Engineer: The binder covers a surface where hydrophobic side chains from helices, strands and loops lie among scattered aspartates. The target is a bacterial toxin 50 domain-containing protein, and the design is a 72-residue minibinder.

Target sequence: MDRKGGETVVGHALQKHAGRNPDIWGKVKGGPDQINQMALKHLQEILDAPGEFHRVKNPRGIEFLEKKLSDGRGVRLNLDGTFKGFIDQ

Starting binder: MNRELYKLNVRIMRVIARRPEEVKEDGVTFDMVQEFIKKYVKNDEELRKLLKGMDDEELFDFVIEFIKEANQ

The two are predicted to dock like this:
């Protein structure tokens, strides 16, 4: 289990977004395991919330699926449904 | 077809994200789940049919055991 000191892709994404928008994501603290678990909790809440993913296109023409909650949290997926990143608009 | 694939993959991620302590205790990471989706679910129609027939508990158990066996 040797990936960037144990931090997963979803944990890394949370760390970036919580650093910019702690009012939306909460404070991120602890080691990689705690960060990974916090990120999975956010992901679980976003995925379990009502609503559908919407197809969107970035300025370079690449398409993604996005789901946003009214509290400002959201997730972006690749078109095959794999995790791409968090969003906070 | 893309709609069916992404919904299945979202469901896989959802059942995994609901039980993070159990996933960690089994030695499975979120990145391994992403690789399972990319490598196996995307490319195997019979696997997709099987997974669609499972309830959430069956799906969780299958995915965890599959990943553990693939990493023997």
């Amino acid at each position: 289990m040797d990936r960037k000191g144990g931090e997963t892709v979803v944990g890394h994404a949370l760390q970036k977004h919580a650093g910019r928008n702690p009012d939306i994501w909460g404070k991120v603290k602890g080691g990689p395991d705690q960060i990974n678990q916090m990120a999975l909790k956010h992901l679980q809440e976003i995925l379990d919330a009502p609503g559908e993913f919407h197809r969107v296109k970035n300025p370079r023409g690449i398409e993604f699926l996005e789901k946003k909650l009214s509290d400002g949290r959201g997730v972006r997926l690749n078109l095959d449904g794999t995790f791409k990143g968090f969003i906070d608009q | 077809m893309n709609r069916e694939l992404y919904k299945l993959n979202v469901r896989i991620m959802r059942v995994i994200a609901r039980r993070p302590e159990e996933v960690k205790e089994d030695g499975v990471t979120f990145d391994m789940v992403q690789e399972f989706i990319k490598k196996y679910v995307k490319n195997d129609e019979e696997l997709r049919k099987l997974l669609k027939g499972m309830d959430d508990e069956e799906l969780f158990d299958f995915v965890i055991e599959f990943i553990k066996e693939a990493n023997q």

Analyst: Nothing here is assayed; the structures and all effects on binding are a model's predictions. The binder makes contact mainly through its first and third helices, with some help from the second.

Engineer: Binder Leu5, in the first helix, only grazes target Asp80. Would L5Y count as an affinity-maturing mutation?

Analyst: Yes, it matures predicted affinity. Tyr5 rests against Asp80, so the larger side chain may add useful contact with that target loop. This candidate becomes the parent sequence, the best so far and the base for further mutations.

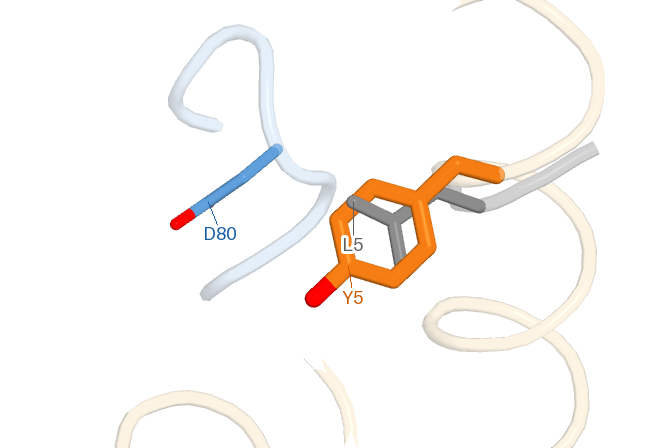
L5Y beside target Asp80, with the old side chain gray, the new one orange and target residues blue. Each close-up shows one of several predicted models, with close polar atoms joined by dashes; the text counts only contacts that most of the models share.

Engineer: In the binder's third helix, Asp31 touches target Thr8 and Val9 and hydrogen-bonds to the Val9 backbone, Glu35 has no lasting contact, and Ile37 meets target Thr82. Does D31N/E35K/I37V compromise binding relative to the parent sequence?

Analyst: Yes, it compromises predicted binding, so the parent stays. Asn31 keeps the backbone bond and adds one to target Asp2, Val37 still meets Thr82, and Lys35 stays unengaged. Binder Tyr6 loses target Phe53, but these contacts don't clearly explain the decline.

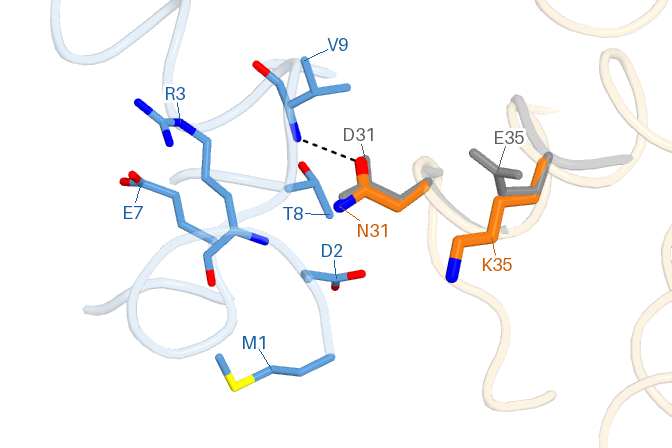
D31N/E35K near target residues including Asp2, Thr8 and Val9.

Engineer: Binder Tyr6 lies against target Phe53 and Leu65, Arg18 touches target Gln44 and forms a salt bridge with Asp48, and Ile37 meets Thr82. Is the binder improved by Y6H/R18N/I37V?

Analyst: It appears not; predicted binding worsens sharply, and the model cannot place the binder reliably. Histidine is more polar than tyrosine and asparagine cannot form a salt bridge, so both hydrophobic and charged contacts may suffer.

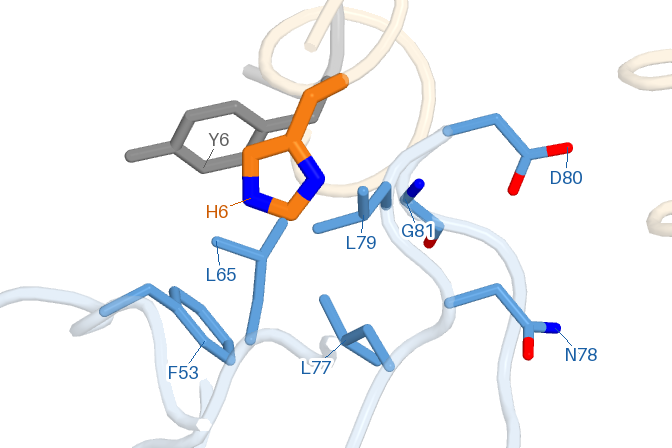
Y6H overlaid on the parent's pose, near target Phe53, Leu65 and Leu77.

Engineer: Binder Ala17 touches target Gln44, Lys24 pairs with target Asp33, and Gln34 meets target Thr82 while hydrogen-bonding to the Phe83 backbone. Is A17L/K24A/Q34R likely to hurt the interaction?

Analyst: Yes, it is predicted to hurt badly, leaving no dependable bound arrangement. Alanine removes the charge facing Asp33, while leucine and arginine may crowd their sites. Their separate effects are unknown.

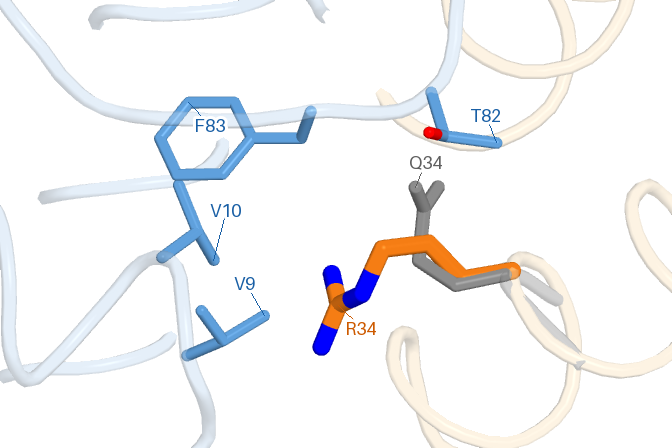
Q34R overlaid on the parent's pose, near target Val9, Val10, Thr82 and Phe83.

Engineer: Binder Tyr5 rests against target Asp80, Arg18 engages Gln44 and Asp48, and Lys52, in the fourth helix, has no regular partner. Would swapping the parent for Y5L/R18K/K52R improve our hit?

Analyst: No, it is a large predicted setback. Leu5 again only skims Asp80, Lys18 keeps Gln44 but loses the Asp48 salt bridge, and Arg52 stays unengaged. Binder Phe30 also loses target Val9, although binder Lys42 gains a salt bridge with Asp80. Reverting position 5 undoes the earlier gain, and lysine's shorter reach may add to the cost.

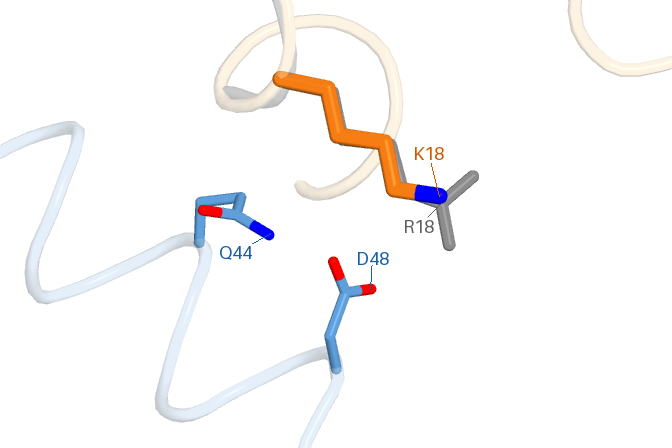
R18K beside target Gln44 and Asp48.

Engineer: Taking binder Tyr5 and its contact with target Asp80 alone, should Y5F go into the affinity-maturation round?

Analyst: It is optional; predicted binding seems unaffected. Phe5 lies against Asp80 as tyrosine does, suggesting that the hydroxyl contributes little. The parent keeps Tyr5.

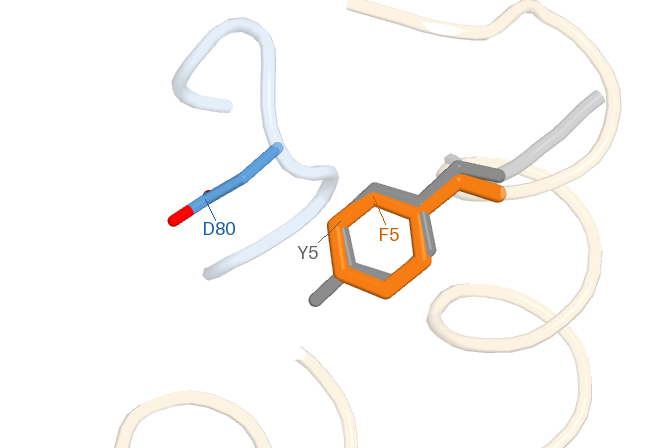
Y5F beside target Asp80.

Engineer: Binder Tyr6 covers target Phe53 and Leu65, Arg14 lies along target Leu47 and forms a salt bridge with Asp48, and Lys38 touches target Thr82. Would Y6K/R14F/K38Y mature affinity?

Analyst: No, it severely erodes predicted affinity, and no trustworthy complex emerges. Lysine brings charge to a hydrophobic patch, while phenylalanine takes away a partner of Asp48. Either could matter, as could the ring at position 38.

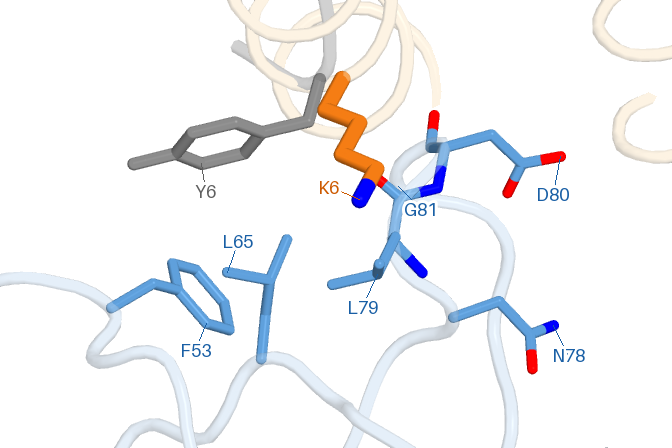
Y6K overlaid on the parent's pose, near target Phe53 and Leu65.

Engineer: Binder Met13 reaches target Leu77, Arg14 engages Leu47 and Asp48, and Pro20, in the second helix, sits against target Leu40. Does M13L/R14L/P20M compromise binding?

Analyst: Yes, heavily, in the prediction. Leu13 loses Leu77 and only brushes nearby target residues. Leu14 touches Gln44, Leu47 and Asp48 without a salt bridge, and Met20 keeps Leu40. Binder Asn9, Val10 and Phe30 lose contacts with target Gly81, Phe53 and Thr8, respectively, which suggests a looser fit across the interface.

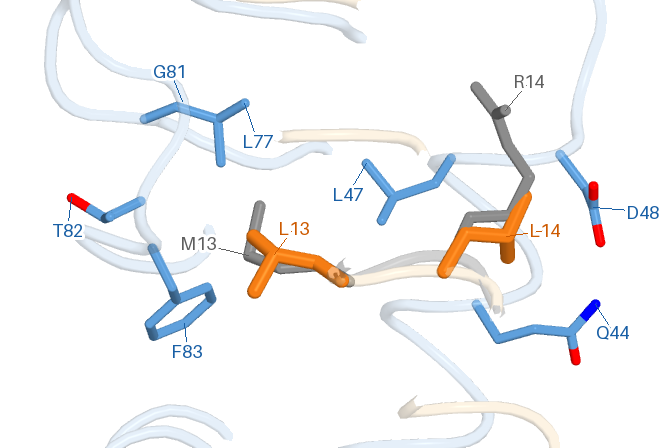
M13L/R14L near target residues including Leu47, Asp48 and Leu77.

Engineer: Binder Ala17 sits against target Gln44. Is the binder improved by A17H alone?

Analyst: It appears not; predicted binding worsens. His17 touches target Leu40 instead. Binder Asp31 gains target Asp2, but Phe30 loses Val9 and Gln34 loses Thr82. The bulkier ring may nudge the binder out of position.

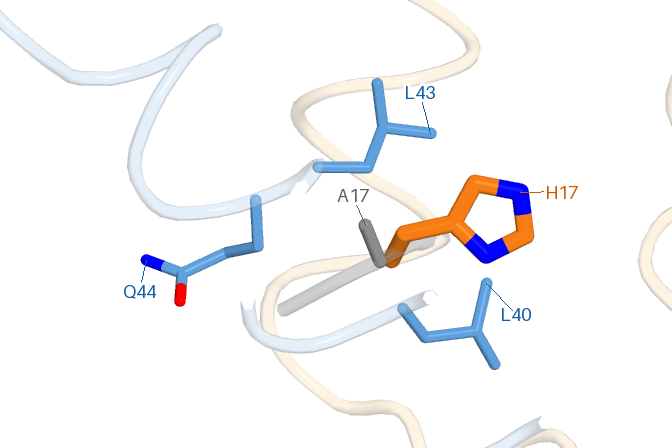
A17H near target Leu40, Leu43 and Gln44.

Engineer: Binder Phe30 nestles among target Thr8, Val9, Val10, Leu40, Leu43 and Phe83. Tyr5 meets Asp80, and Gln34 meets Thr82 and bonds to the Phe83 backbone. Is Y5R/F30K/Q34I likely to hurt the interaction?

Analyst: Yes, the predicted damage is large, and the binder's placement becomes uncertain. Lysine would put a charge in a mostly hydrophobic pocket, and isoleucine's side chain cannot hydrogen-bond. Both are plausible causes, though neither is isolated here.

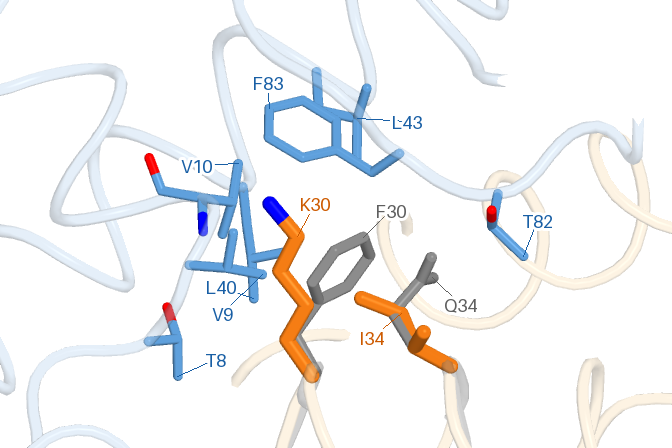
F30K/Q34I overlaid on the parent's pose, near target Val10, Leu40, Leu43, Thr82 and Phe83.

Engineer: Binder Tyr5 touches target Asp80, Asn9 bonds to the Asp80 backbone and touches Gly81, and Glu21 just skims target Gln37. Would swapping the parent for Y5E/N9A/E21N improve our hit?

Analyst: Yes, it is a predicted improvement, and it becomes the parent sequence. Glu5 has no lasting target contact, Ala9 keeps Gly81 without the hydrogen bond, and Asn21 still only skims Gln37. Binder Tyr6 loses Phe53, while Lys42 gains a salt bridge with Asp80.

That bridge may help, as may alanine's preference for helices. However, the bridge also appears in the much poorer Y5L/R18K/K52R candidate, and no single mutation can take the credit. A ring at position 5 is evidently not required in this combination.

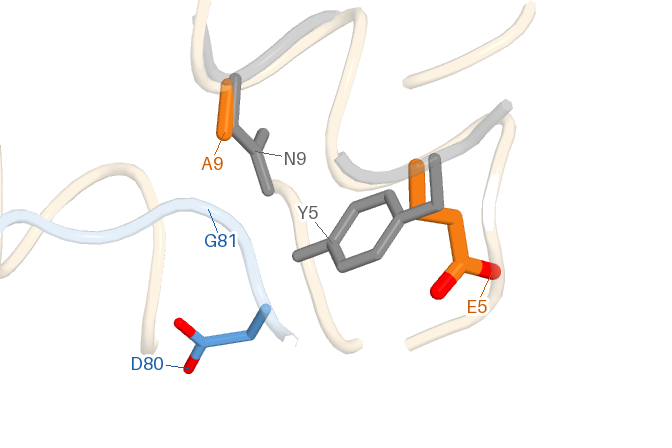
Y5E/N9A beside target Asp80 and Gly81.

Engineer: Binder Arg3 lies near the like charge of target Arg55, Arg14 engages Leu47 and Asp48, and Asn71, in the fifth helix, has no regular partner. Should R3L/R14I/N71D go into the maturation round?

Analyst: No; it greatly undermines predicted binding, and the model settles on no reliable complex. Any relief of repulsion at position 3 may be outweighed by losing the charge that pairs with Asp48.

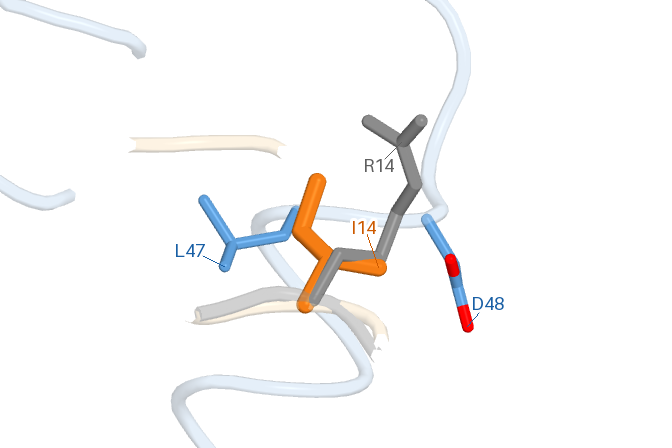
R14I overlaid on the parent's pose, beside target Leu47 and Asp48.

Engineer: Binder Met1, just ahead of the first helix, touches target Asp80. Met13 reaches Leu77, and Arg14 engages Leu47 and Asp48. Would M1F/M13F/R14K mature affinity?

Analyst: No, predicted affinity erodes sharply. Phe1 moves to target Leu79, Phe13 meets Thr82 instead of Leu77, and binder Tyr6 regains Phe53. Lys14 keeps Leu47 but loses the salt bridge, so positive charge alone may not replace arginine's reach and geometry. The accompanying mutations leave that uncertain.

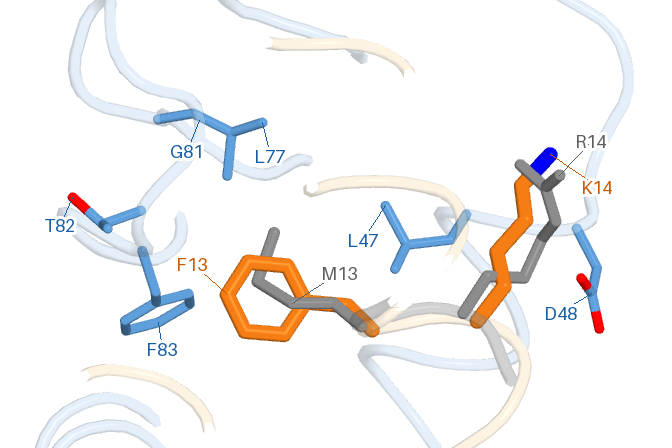
M13F/R14K near target residues including Leu47, Asp48, Leu77 and Thr82.

Engineer: Binder Pro20 sits against target Leu40. Does P20L compromise binding relative to the parent?

Analyst: Yes, by a wide predicted margin. Leu20 still touches Leu40, so the contacts don't explain the loss. Proline's rigid backbone may help set the start of the second helix.

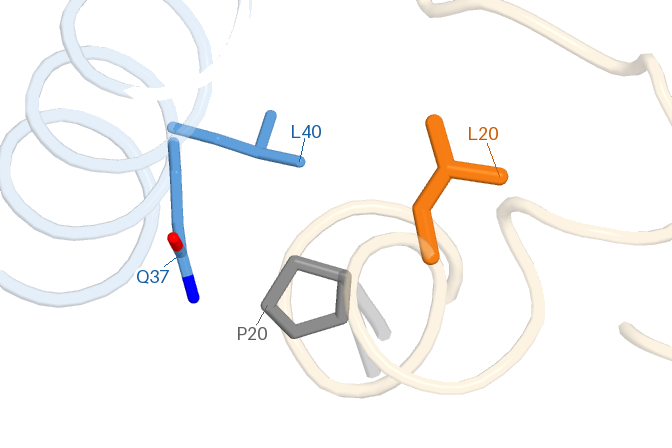
P20L near target Gln37 and Leu40.

Engineer: Binder Phe30 fills the pocket lined by target Thr8, Val9, Val10, Leu40, Leu43 and Phe83. Is the binder improved by F30H?

Analyst: It appears not; predicted binding is far worse. His30 keeps Val10, Leu40, Leu43 and Phe83 but loses Thr8 and Val9. A smaller, more polar ring probably fills this hydrophobic site less well and pays more to shed water.

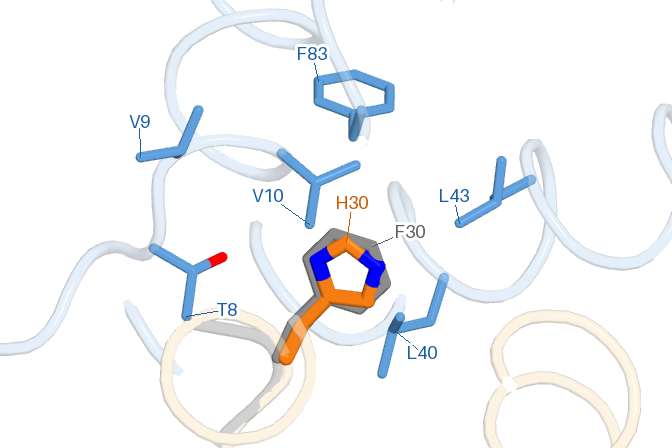
F30H among target Thr8, Val9, Val10, Leu40, Leu43 and Phe83.

Engineer: With the parent's Phe30 in that same pocket, is F30R likely to hurt the interaction?

Analyst: Yes, it is expected to hurt greatly, and the model finds no convincing placement. Burying a charge among hydrophobic side chains is probably too costly, which fits the result for the candidate containing F30K.

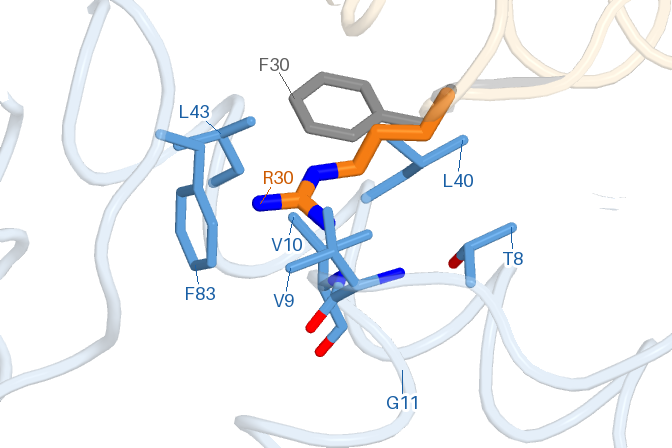
F30R overlaid on the parent's pose, near target Val9, Val10, Leu40, Leu43 and Phe83.

Engineer: Which candidate is best overall?

Analyst: The one carrying L5E/N9A/E21N relative to the start. Its predicted binding is far better than the starting design's, and its interface is modelled with confidence.

Final binder: MNREEYKLAVRIMRVIARRPNEVKEDGVTFDMVQEFIKKYVKNDEELRKLLKGMDDEELFDFVIEFIKEANQ

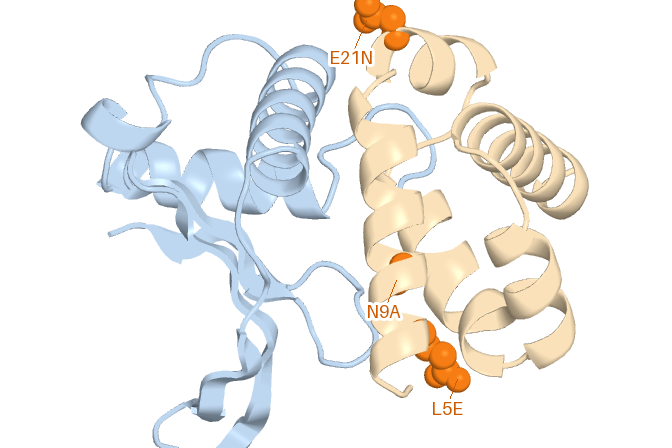
The final complex, with the target pale blue, the binder pale orange and the L5E/N9A/E21N side chains as orange spheres.

Engineer: What does this target want from a binder?

Analyst: The predictions favor phenylalanine at binder position 30, filling the pocket around target Val10, Leu40, Leu43 and Phe83, along with proline at 20 and a small residue at 17. Single mutations support those choices.

Combined mutations suggest keeping binder Arg14 and Arg18 for target Asp48, Met13 for Leu77, Tyr6 for Leu65, and Lys24 for Asp33. The best design also keeps Asp31 and Gln34 bonded to the target backbone at Val9 and Phe83, and pairs Lys42 with Asp80. Binder positions 5, 9 and 21 offer room for change, with glutamate, alanine and asparagine favored together.

The predictions argue against polar or charged side chains at 30, added bulk at 17, replacing Pro20 and, less directly, trading either Asp48-facing arginine for anything else, even lysine.